Nanobody design against a bacterial acyl carrier protein

Target, acyl carrier protein: MNNDVFEKVQAIIVEQFEKDPQEVTRDKLLVEDLELDSLDMFDFVCALEKEYDFHFEREMGSSVGTVGDIVEQLEQHLSK

Starting nanobody (VHH): QVQLVESGGGLVQAGGSLRLSCAASGFTSDNPFMAWYRQAPGKEREWVAAISYRRGSTRYADSVKGRFTISRDNAKNTVYLQMNSLKPEDTAVYYCNVNELVGGLPFDDYWGQGTQVTVSA

Modelled complex:
């Protein structure tokens, strides 16, 4: 499996929110583990939509909790 | 039930100041952000400023930086928009918005009724 999307997502989180790269793994919860507040999440989603020319839909929210969940949504978009 | 009530709009001369308030009620979440948007006649609604509940982080649209200040009173669940050096192009209906996460994504919006700000030349 190609890790290109994960590495880009990780880099965005590290740079934008000043996180340690070692702490940003697929299993980490964005809000609870990485401590992103709601405005941070808004900024993060905007950055991803710009990077991938992608739009997150409201109904995806219940499927997104971890870094890995975001990566999966983006990979599904890219495999079209 | 979440409700948002804006106040403080009115008519003011260019160069003047106004302070908008948005009082929230029915809120139980500790992780929203609150924002101001505005909509001028014949234009799309545009974002103006935002402030997060947990950390108090702020952001501003370029068109208002240095002139507007967003702030909040945590105890009252109230957000304020101090608008200084007002220009005629600031004329709009100003809307308060609260956003909460839906799962891990920030899509659960609540909107107030709006308050009119009119800036005369």
């Amino acid at each position: 499996m190609n890790n290109d999307v994960f590495e880009k997502v990780q880099a965005i989180i590290v740079e934008q929110f000043e996180k340690d790269p070692q702490e940003v793994t697929r299993d980490k919860l964005l809000v609870e583990d990485l401590e992103l507040d709601s405005l941070d999440m808004f900024d993060f989603v905007c950055a991803l939509e710009k990077e991938y020319d992608f739009h997150f839909e409201r109904e995806m929210g219940s499927s997104v909790g971890t870094v890995g969940d975001i990566v999966e949504q983006l990979e599904q978009h890219l495999s079209k | 039930q979440v409700q948002l009530v804006e106040s403080g709009g009115g008519l003011v001369q260019a160069g003047g100041s106004l302070r908008l308030s948005c009082a929230a009620s029915g809120f139980t979440s500790d992780n929203p952000f609150m924002a101001w948007y505005r909509q001028a006649p014949g234009k799309e609604r545009e974002w103006v400023a935002a402030i997060s509940y947990r950390r108090g982080s702020t952001r501003y649209a370029d068109s208002v930086k240095g002139r507007f200040t967003i702030s909040r009173d945590n105890a009252k669940n109230t957000v304020y928009l101090q608008m200084n050096s007002l220009k005629p192009e600031d004329t709009a209906v100003y809307y308060c918005n609260v956003n909460e996460l839906v799962g891990g994504l920030p899509f659960d919006d609540y909107w107030g009724q709006g308050t009119q700000v009119t800036v005369s030349a």

The site on the target is mostly helical. It has a hydrophobic stretch (Leu39, Met41, Phe42 and Val45) with Ser38, Asp37 and Asp43 close by, and continues over Phe56, Arg58, Gly61, Ser62 and Val64. In the starting design, CDR1 meets the target around Ser38, CDR2 faces Leu39 and the aspartates, and CDR3 reaches across to Arg58 and Val64. Residues are numbered sequentially along each chain, not by an antibody scheme.

The structures and binding effects described here are a prediction model's presumably sensible estimates, and none has been measured. All substitutions are in the nanobody, and each variant is compared with its parent, the best design up to that point.

P106N, in CDR3, increases predicted affinity and becomes the parent. The proline lay against the target's Phe42 and Val45. The asparagine instead hydrogen bonds to the backbone of target Arg58 and rests against that residue and Gly61. The loop rearranges around it: the binder's Gly104 gives up its backbone bonds to the target, and Leu105 takes over the one to Gly61 while reaching Val45. Both the new polar side chain and release from proline's rigid ring may contribute.

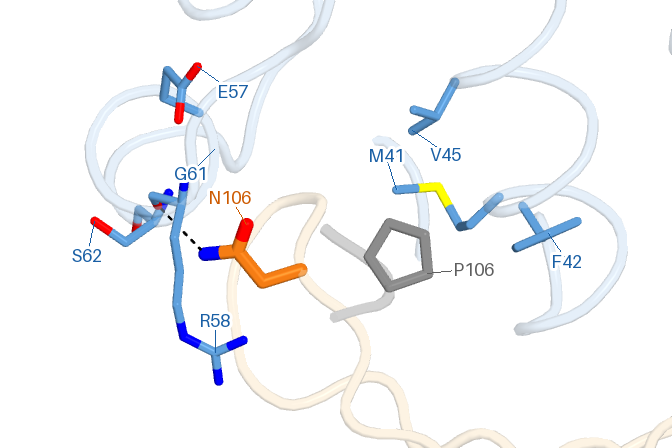
P106N near target Phe42, Val45, Arg58 and Gly61, with the old side chain in gray, the new one in orange and target residues in blue. These views use one predicted model apiece and draw its polar contacts as dashes; the discussion ignores those that don't recur across predictions.

P32Y/L105I ranks better and is carried forward. In CDR1, Tyr32 keeps the backbone hydrogen bond that proline made to target Ser38, though neighboring Asn31 loosens its hold there. In CDR3, Ile105 retains the leucine's contacts and adds the target's Met41 and Ile70. The differently branched side chain seems to fill this hydrophobic pocket more fully, but the pair does not show which substitution is responsible.

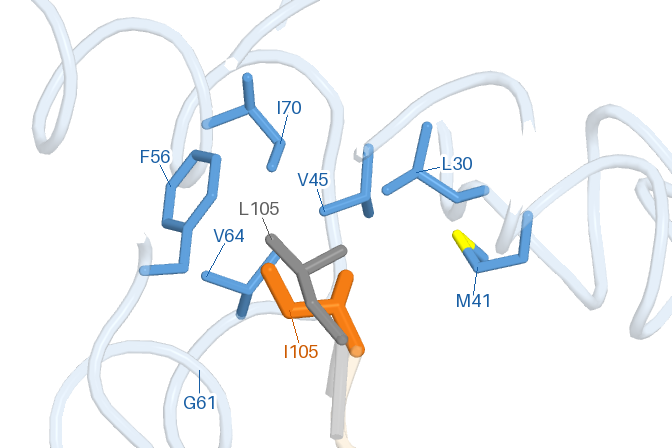
L105I among target Met41, Val45, Phe56, Val64 and Ile70.

S57E/N99F/G103R/F107L is predicted to bind much more weakly. Phe99 gains contact with target Phe42 and Arg103 with Ser62, but Leu107 loses the phenylalanine's contact with target Met41 and its backbone bond to Arg58. The binder's Glu57 also brings a negative charge near an acidic part of the target. Either the smaller residue at 107 or that charge could account for the drop.

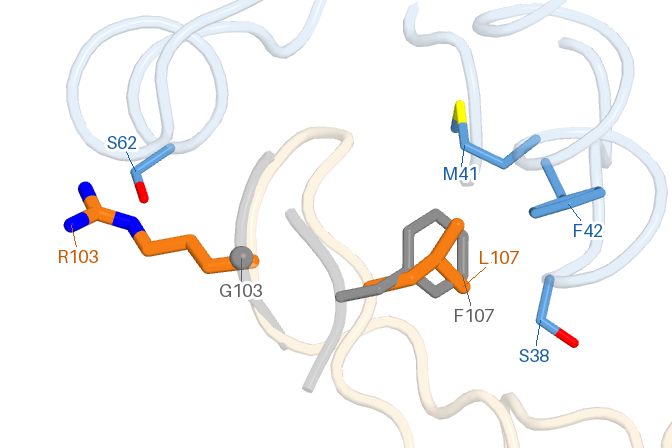
F107L and G103R with target Ser38, Met41, Phe42 and Ser62.

The calculation strongly disfavors S52D/V102L/I105L/D108E. In CDR2, Ser52 hydrogen bonded to target Asp37. Aspartate finds bonds to Ser38 but puts like charges side by side, a likely penalty. Going back to leucine at 105 drops contact with target Met41, and the binder's Phe107 loses its bond to Arg58. Leu102 makes no lasting contact, while Glu108 preserves the salt bridge to target Arg58.

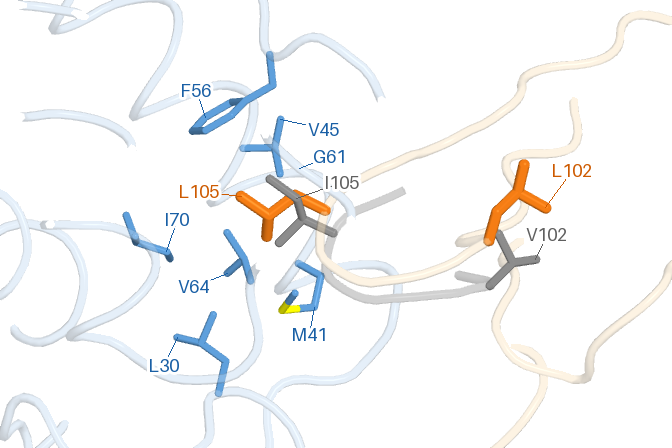
I105L and V102L, shown with target Met41, Val45, Phe56, Val64 and Ile70.

G103K leaves predicted affinity about the same, so the parent stays. The CDR3 glycine only grazed the target's Gly61 and Ser62, and lysine lies against Ser62. This position evidently has room for a long side chain, with little to gain from it.

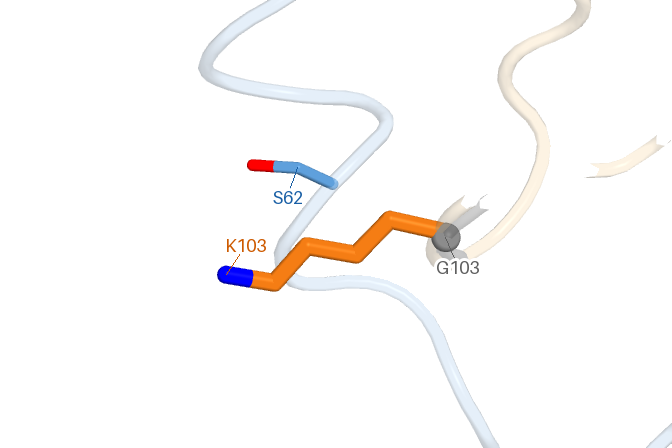
G103K beside target Ser62.

With F33L, predicted affinity decreases. The CDR1 phenylalanine covered the target's Ser38, Leu39 and Phe42, whereas leucine reaches only the latter two. CDR2 is affected too: Ala50 and Ser52 come off target Leu39, and Arg59 loses a salt bridge to Asp40. The ring's size and flat shape probably help seat both loops.

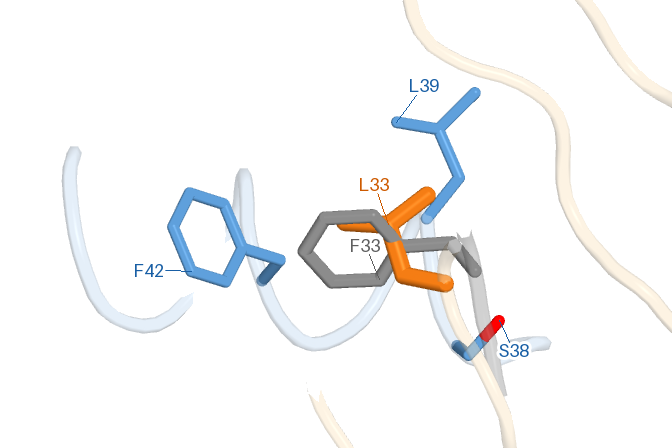
F33L against target Ser38, Leu39 and Phe42.

S57T/N99G/G103R/D108E ranks worse, although the contacts offer little explanation. Thr57 stays at the margin, Arg103 meets target Ser62, and Glu108 still pairs with Arg58. Gly99 gives up a faint contact with target Phe42 and may make the base of CDR3 more flexible.

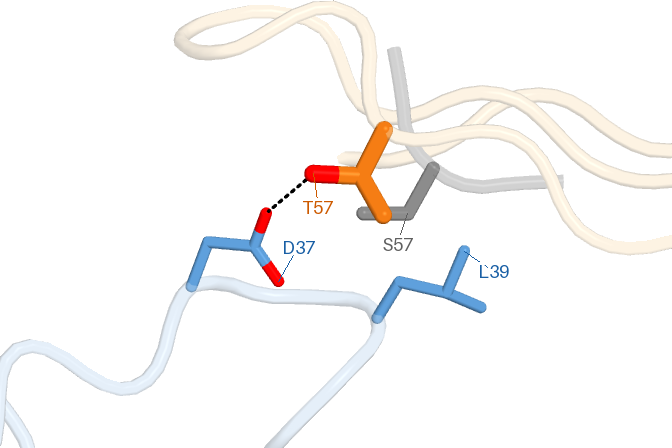
S57T near target Asp37 and Leu39.

For I51F/R55H/G103F/D108Y, predicted affinity falls sharply. In CDR2, His55 trades the arginine's salt bridge with target Asp40 for a hydrogen bond to Asp37. Tyr108 lies against target Arg58 but cannot pair with its charge as aspartate did. Neither new phenylalanine makes a firm contact, and the one at 51 may crowd the nanobody's own core. The loss cannot be assigned to any one substitution.

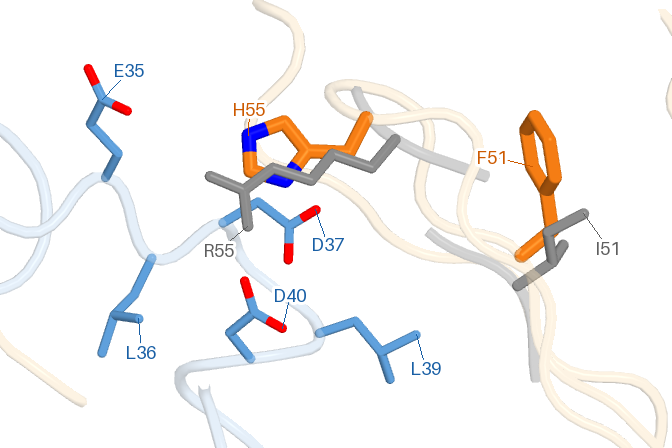
R55H and I51F near target Asp37, Leu39 and Asp40.

A50V/R55G/N99L/G103K is predicted to bind more tightly and becomes the new parent. Val50 offers target Leu39 a larger nonpolar surface than alanine did, and Leu99 settles against Phe42, which asparagine hardly reached. Lys103 again meets target Ser62. Gly55 abandons the salt bridge to target Asp40, and the hydrogen bonds from the binder's Phe33 to Ser38 and from Ser52 to Asp37 also go. Since G103K alone was neutral, better hydrophobic packing is a plausible source of the gain, though the other substitutions are not tested singly.

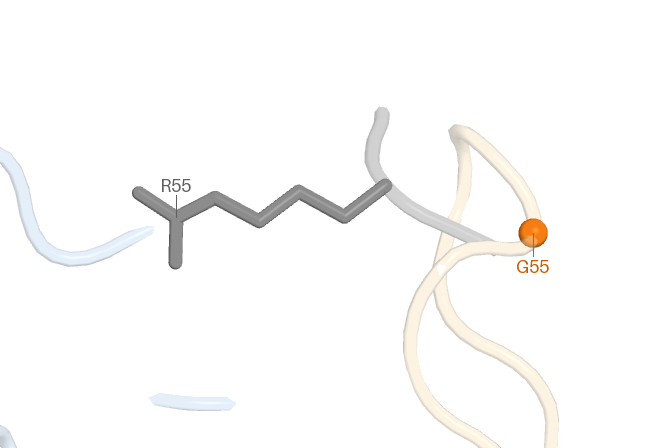
R55G, with the earlier binder superimposed on the new pose and no target residue near enough to draw.

G104R is heavily disfavored by the calculation. The CDR3 glycine lay just off the target surface. Arginine adds contacts with the target's Ser62, Val64 and Gly65, but the adjacent Ile105 loses its backbone hydrogen bond to Gly61. The loop probably needs glycine's small size or backbone freedom to lie correctly here.

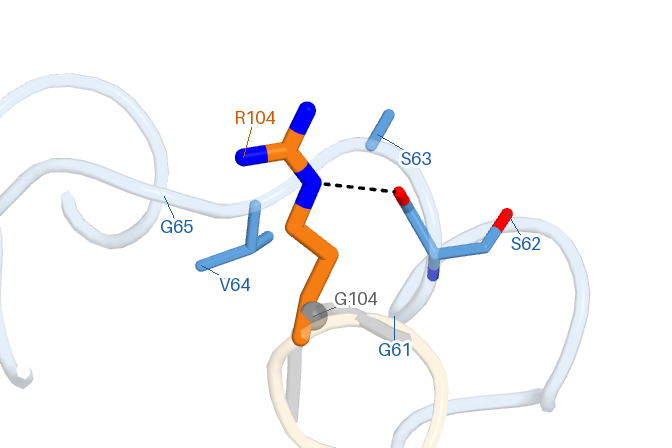
G104R with target Gly61, Ser62, Val64 and Gly65.

N31Y/R59L/G104Y/D108E ranks far worse. The model cannot place this variant reliably, so its contacts are unknown. It removes the CDR2 arginine that paired with target Asp43 and again puts a bulky residue at 104, and either could be costly.

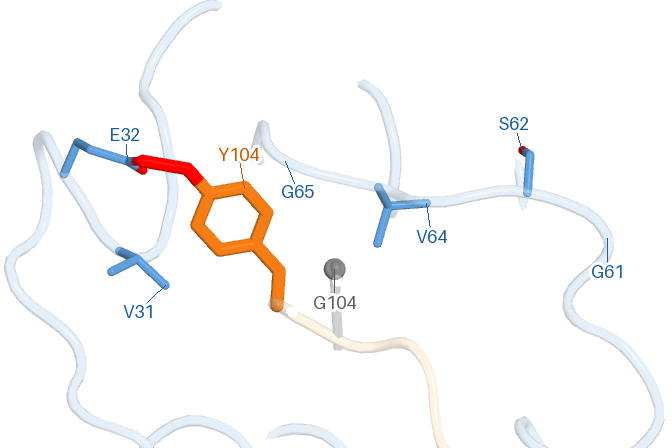
G104Y near target Gly61, Ser62, Val64 and Gly65.

N31M/F33Y is predicted to bind more weakly. Where asparagine only brushed target Ser38, the binder's Met31 lies against target Val31, Asp37 and Ser38. Tyr33 keeps the ring's contacts and restores a backbone bond to Ser38, while the binder's Leu101 slips off that serine. The contacts alone do not explain the decrease, though placing a hydroxyl in a nonpolar spot may carry a cost.

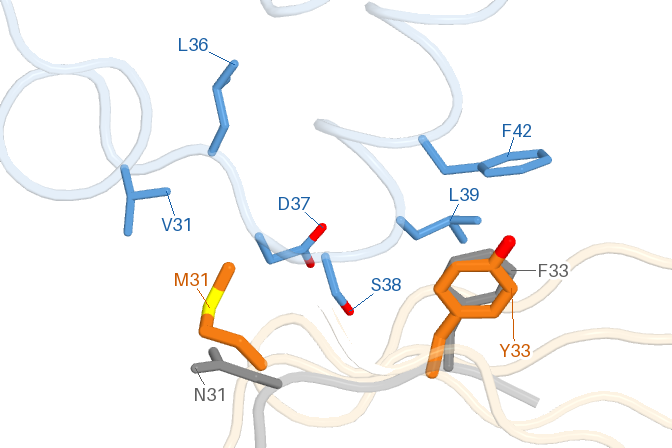
F33Y and N31M with target Val31, Asp37, Ser38, Leu39 and Phe42.

S57N/R59L/G104Y/F107G causes a large decrease in predicted affinity, and no dependable binding orientation emerges. Besides repeating the substitutions at 59 and 104, it strips away the CDR3 ring that covered the target's Ser38, Met41 and Phe42.

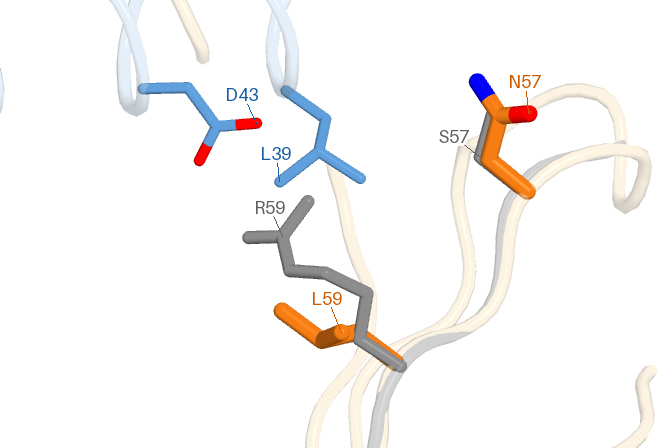
S57N and R59L near target Leu39 and Asp43, with the variant overlaid on the parent's pose.

S57T alone ranks level with the parent and is not kept. Threonine's extra methyl group turns a glancing contact with target Leu39 into a closer one, apparently too peripheral to matter.

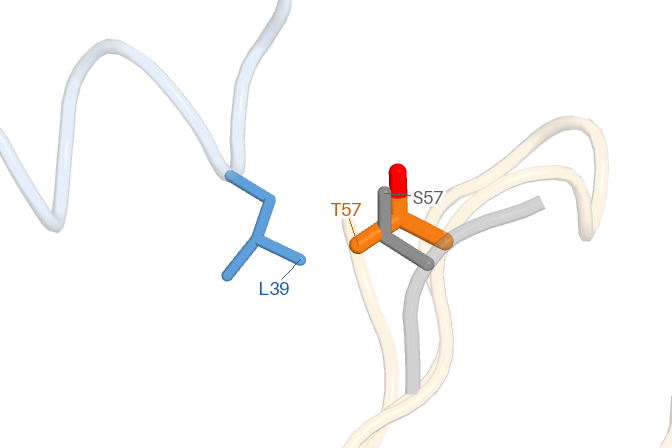
S57T next to target Leu39.

The calculation is likewise indifferent to Y53R. Neither side chain at this CDR2 position stays in contact with the target, which probably explains why the added positive charge brings no benefit.

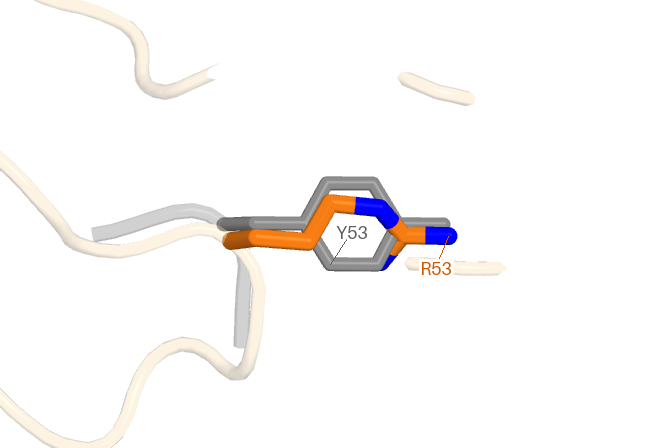
Y53R, with no target residue within drawing range.

F33T/I51S/R59L/L99K is predicted to bind far more weakly, and its placement is too uncertain to read contacts from. In the parent, Phe33 and Leu99 both cover target Phe42, a role that suits small, polar threonine and charged lysine poorly. Ser51 replaces another hydrophobic residue, and the arginine that paired with target Asp43 is again missing.

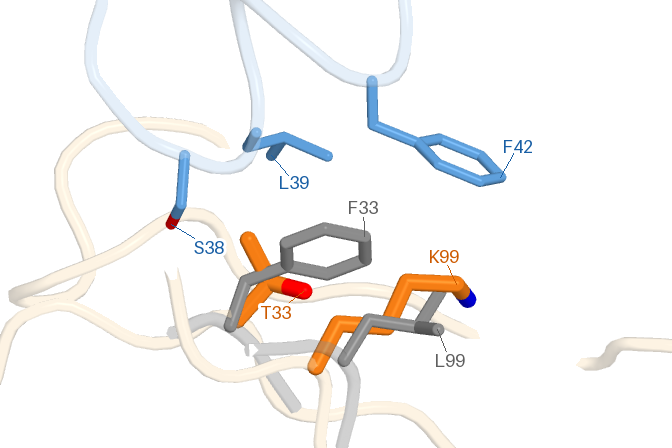
F33T and L99K by target Ser38, Leu39 and Phe42, with the variant superimposed on the parent's pose.

N31T/F33W/F107E/D108Q also ranks much worse, with no well-defined complex. Tryptophan may be too large for the space Phe33 occupied, Glu107 would bring charge to the target's Met41 and Phe42, and Gln108 cannot form the salt bridge to target Arg58. These remain possibilities, since all arrive together.

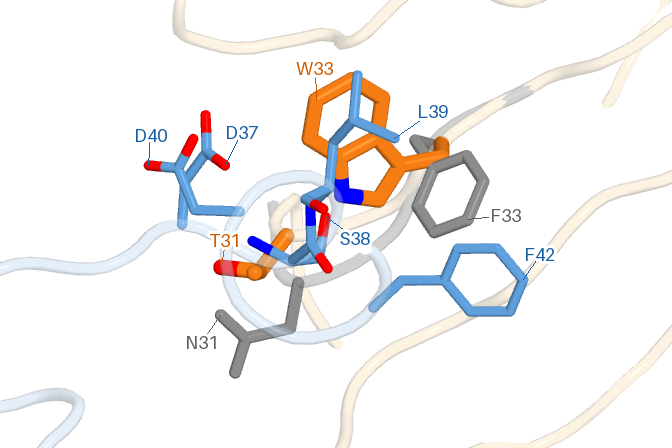
N31T and F33W around target Asp37, Ser38, Leu39 and Phe42, with the variant placed on the parent's pose.

Y53R/S57T gives essentially no change in predicted affinity, and the parent is retained. As in the single variants, Arg53 stays clear of the target and Thr57 rests on target Leu39.

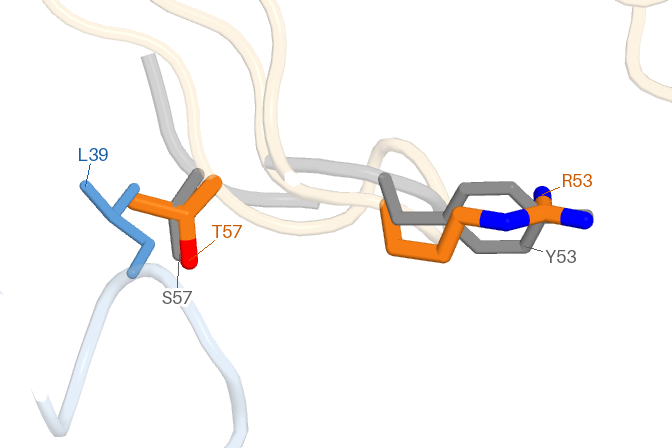
S57T and Y53R, shown with target Leu39.

The best design overall carries P32Y/A50V/R55G/N99L/G103K/L105I/P106N. It ranks far better than the starting nanobody, and its interface is modelled with moderate confidence.

Final sequence: QVQLVESGGGLVQAGGSLRLSCAASGFTSDNYFMAWYRQAPGKEREWVAVISYRGGSTRYADSVKGRFTISRDNAKNTVYLQMNSLKPEDTAVYYCNVLELVKGINFDDYWGQGTQVTVSA

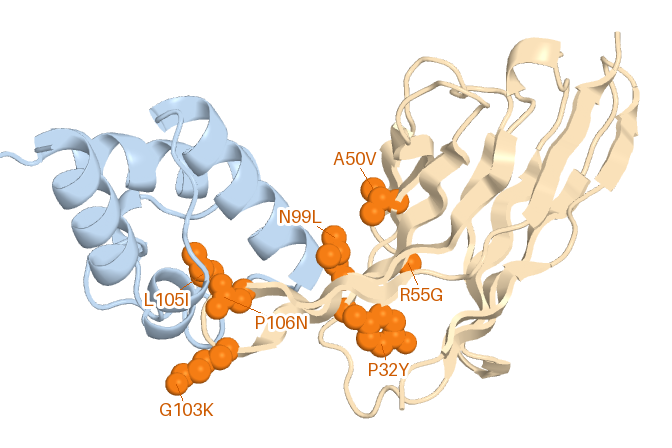
The final complex, with the target in pale blue, the binder in pale orange and side chains that differ from the start as orange spheres.

The predictions favor a binder that covers the target's hydrophobic surface with closely fitting side chains. Phenylalanine at binder positions 33 and 107 lies over target Ser38 and Phe42, with Val50 on Leu39, Leu99 on Phe42 and Leu101 on Met41. Ile105 occupies the pocket lined by target Met41, Val45, Phe56 and Val64. Around this core, they favor Asn106 for hydrogen bonding to the target's Arg58 backbone and Ser62, and glycine at 104, which appears to preserve the bond from Ile105 to Gly61. The best design also keeps Arg59 paired with target Asp43 and Asp108 with target Arg58, though neither is tested alone.

The clearest things to avoid, by these predictions, are a bulky residue at binder position 104 and a smaller aliphatic one at 33. Variants with several substitutions also argue, less directly, against acidic residues in CDR2 near the target's aspartates and against replacing Arg59 or Phe107. Positions 53, 57 and 103 accept arginine, threonine and lysine, respectively, with little predicted effect, and a gain in contacts does not by itself mean tighter predicted binding.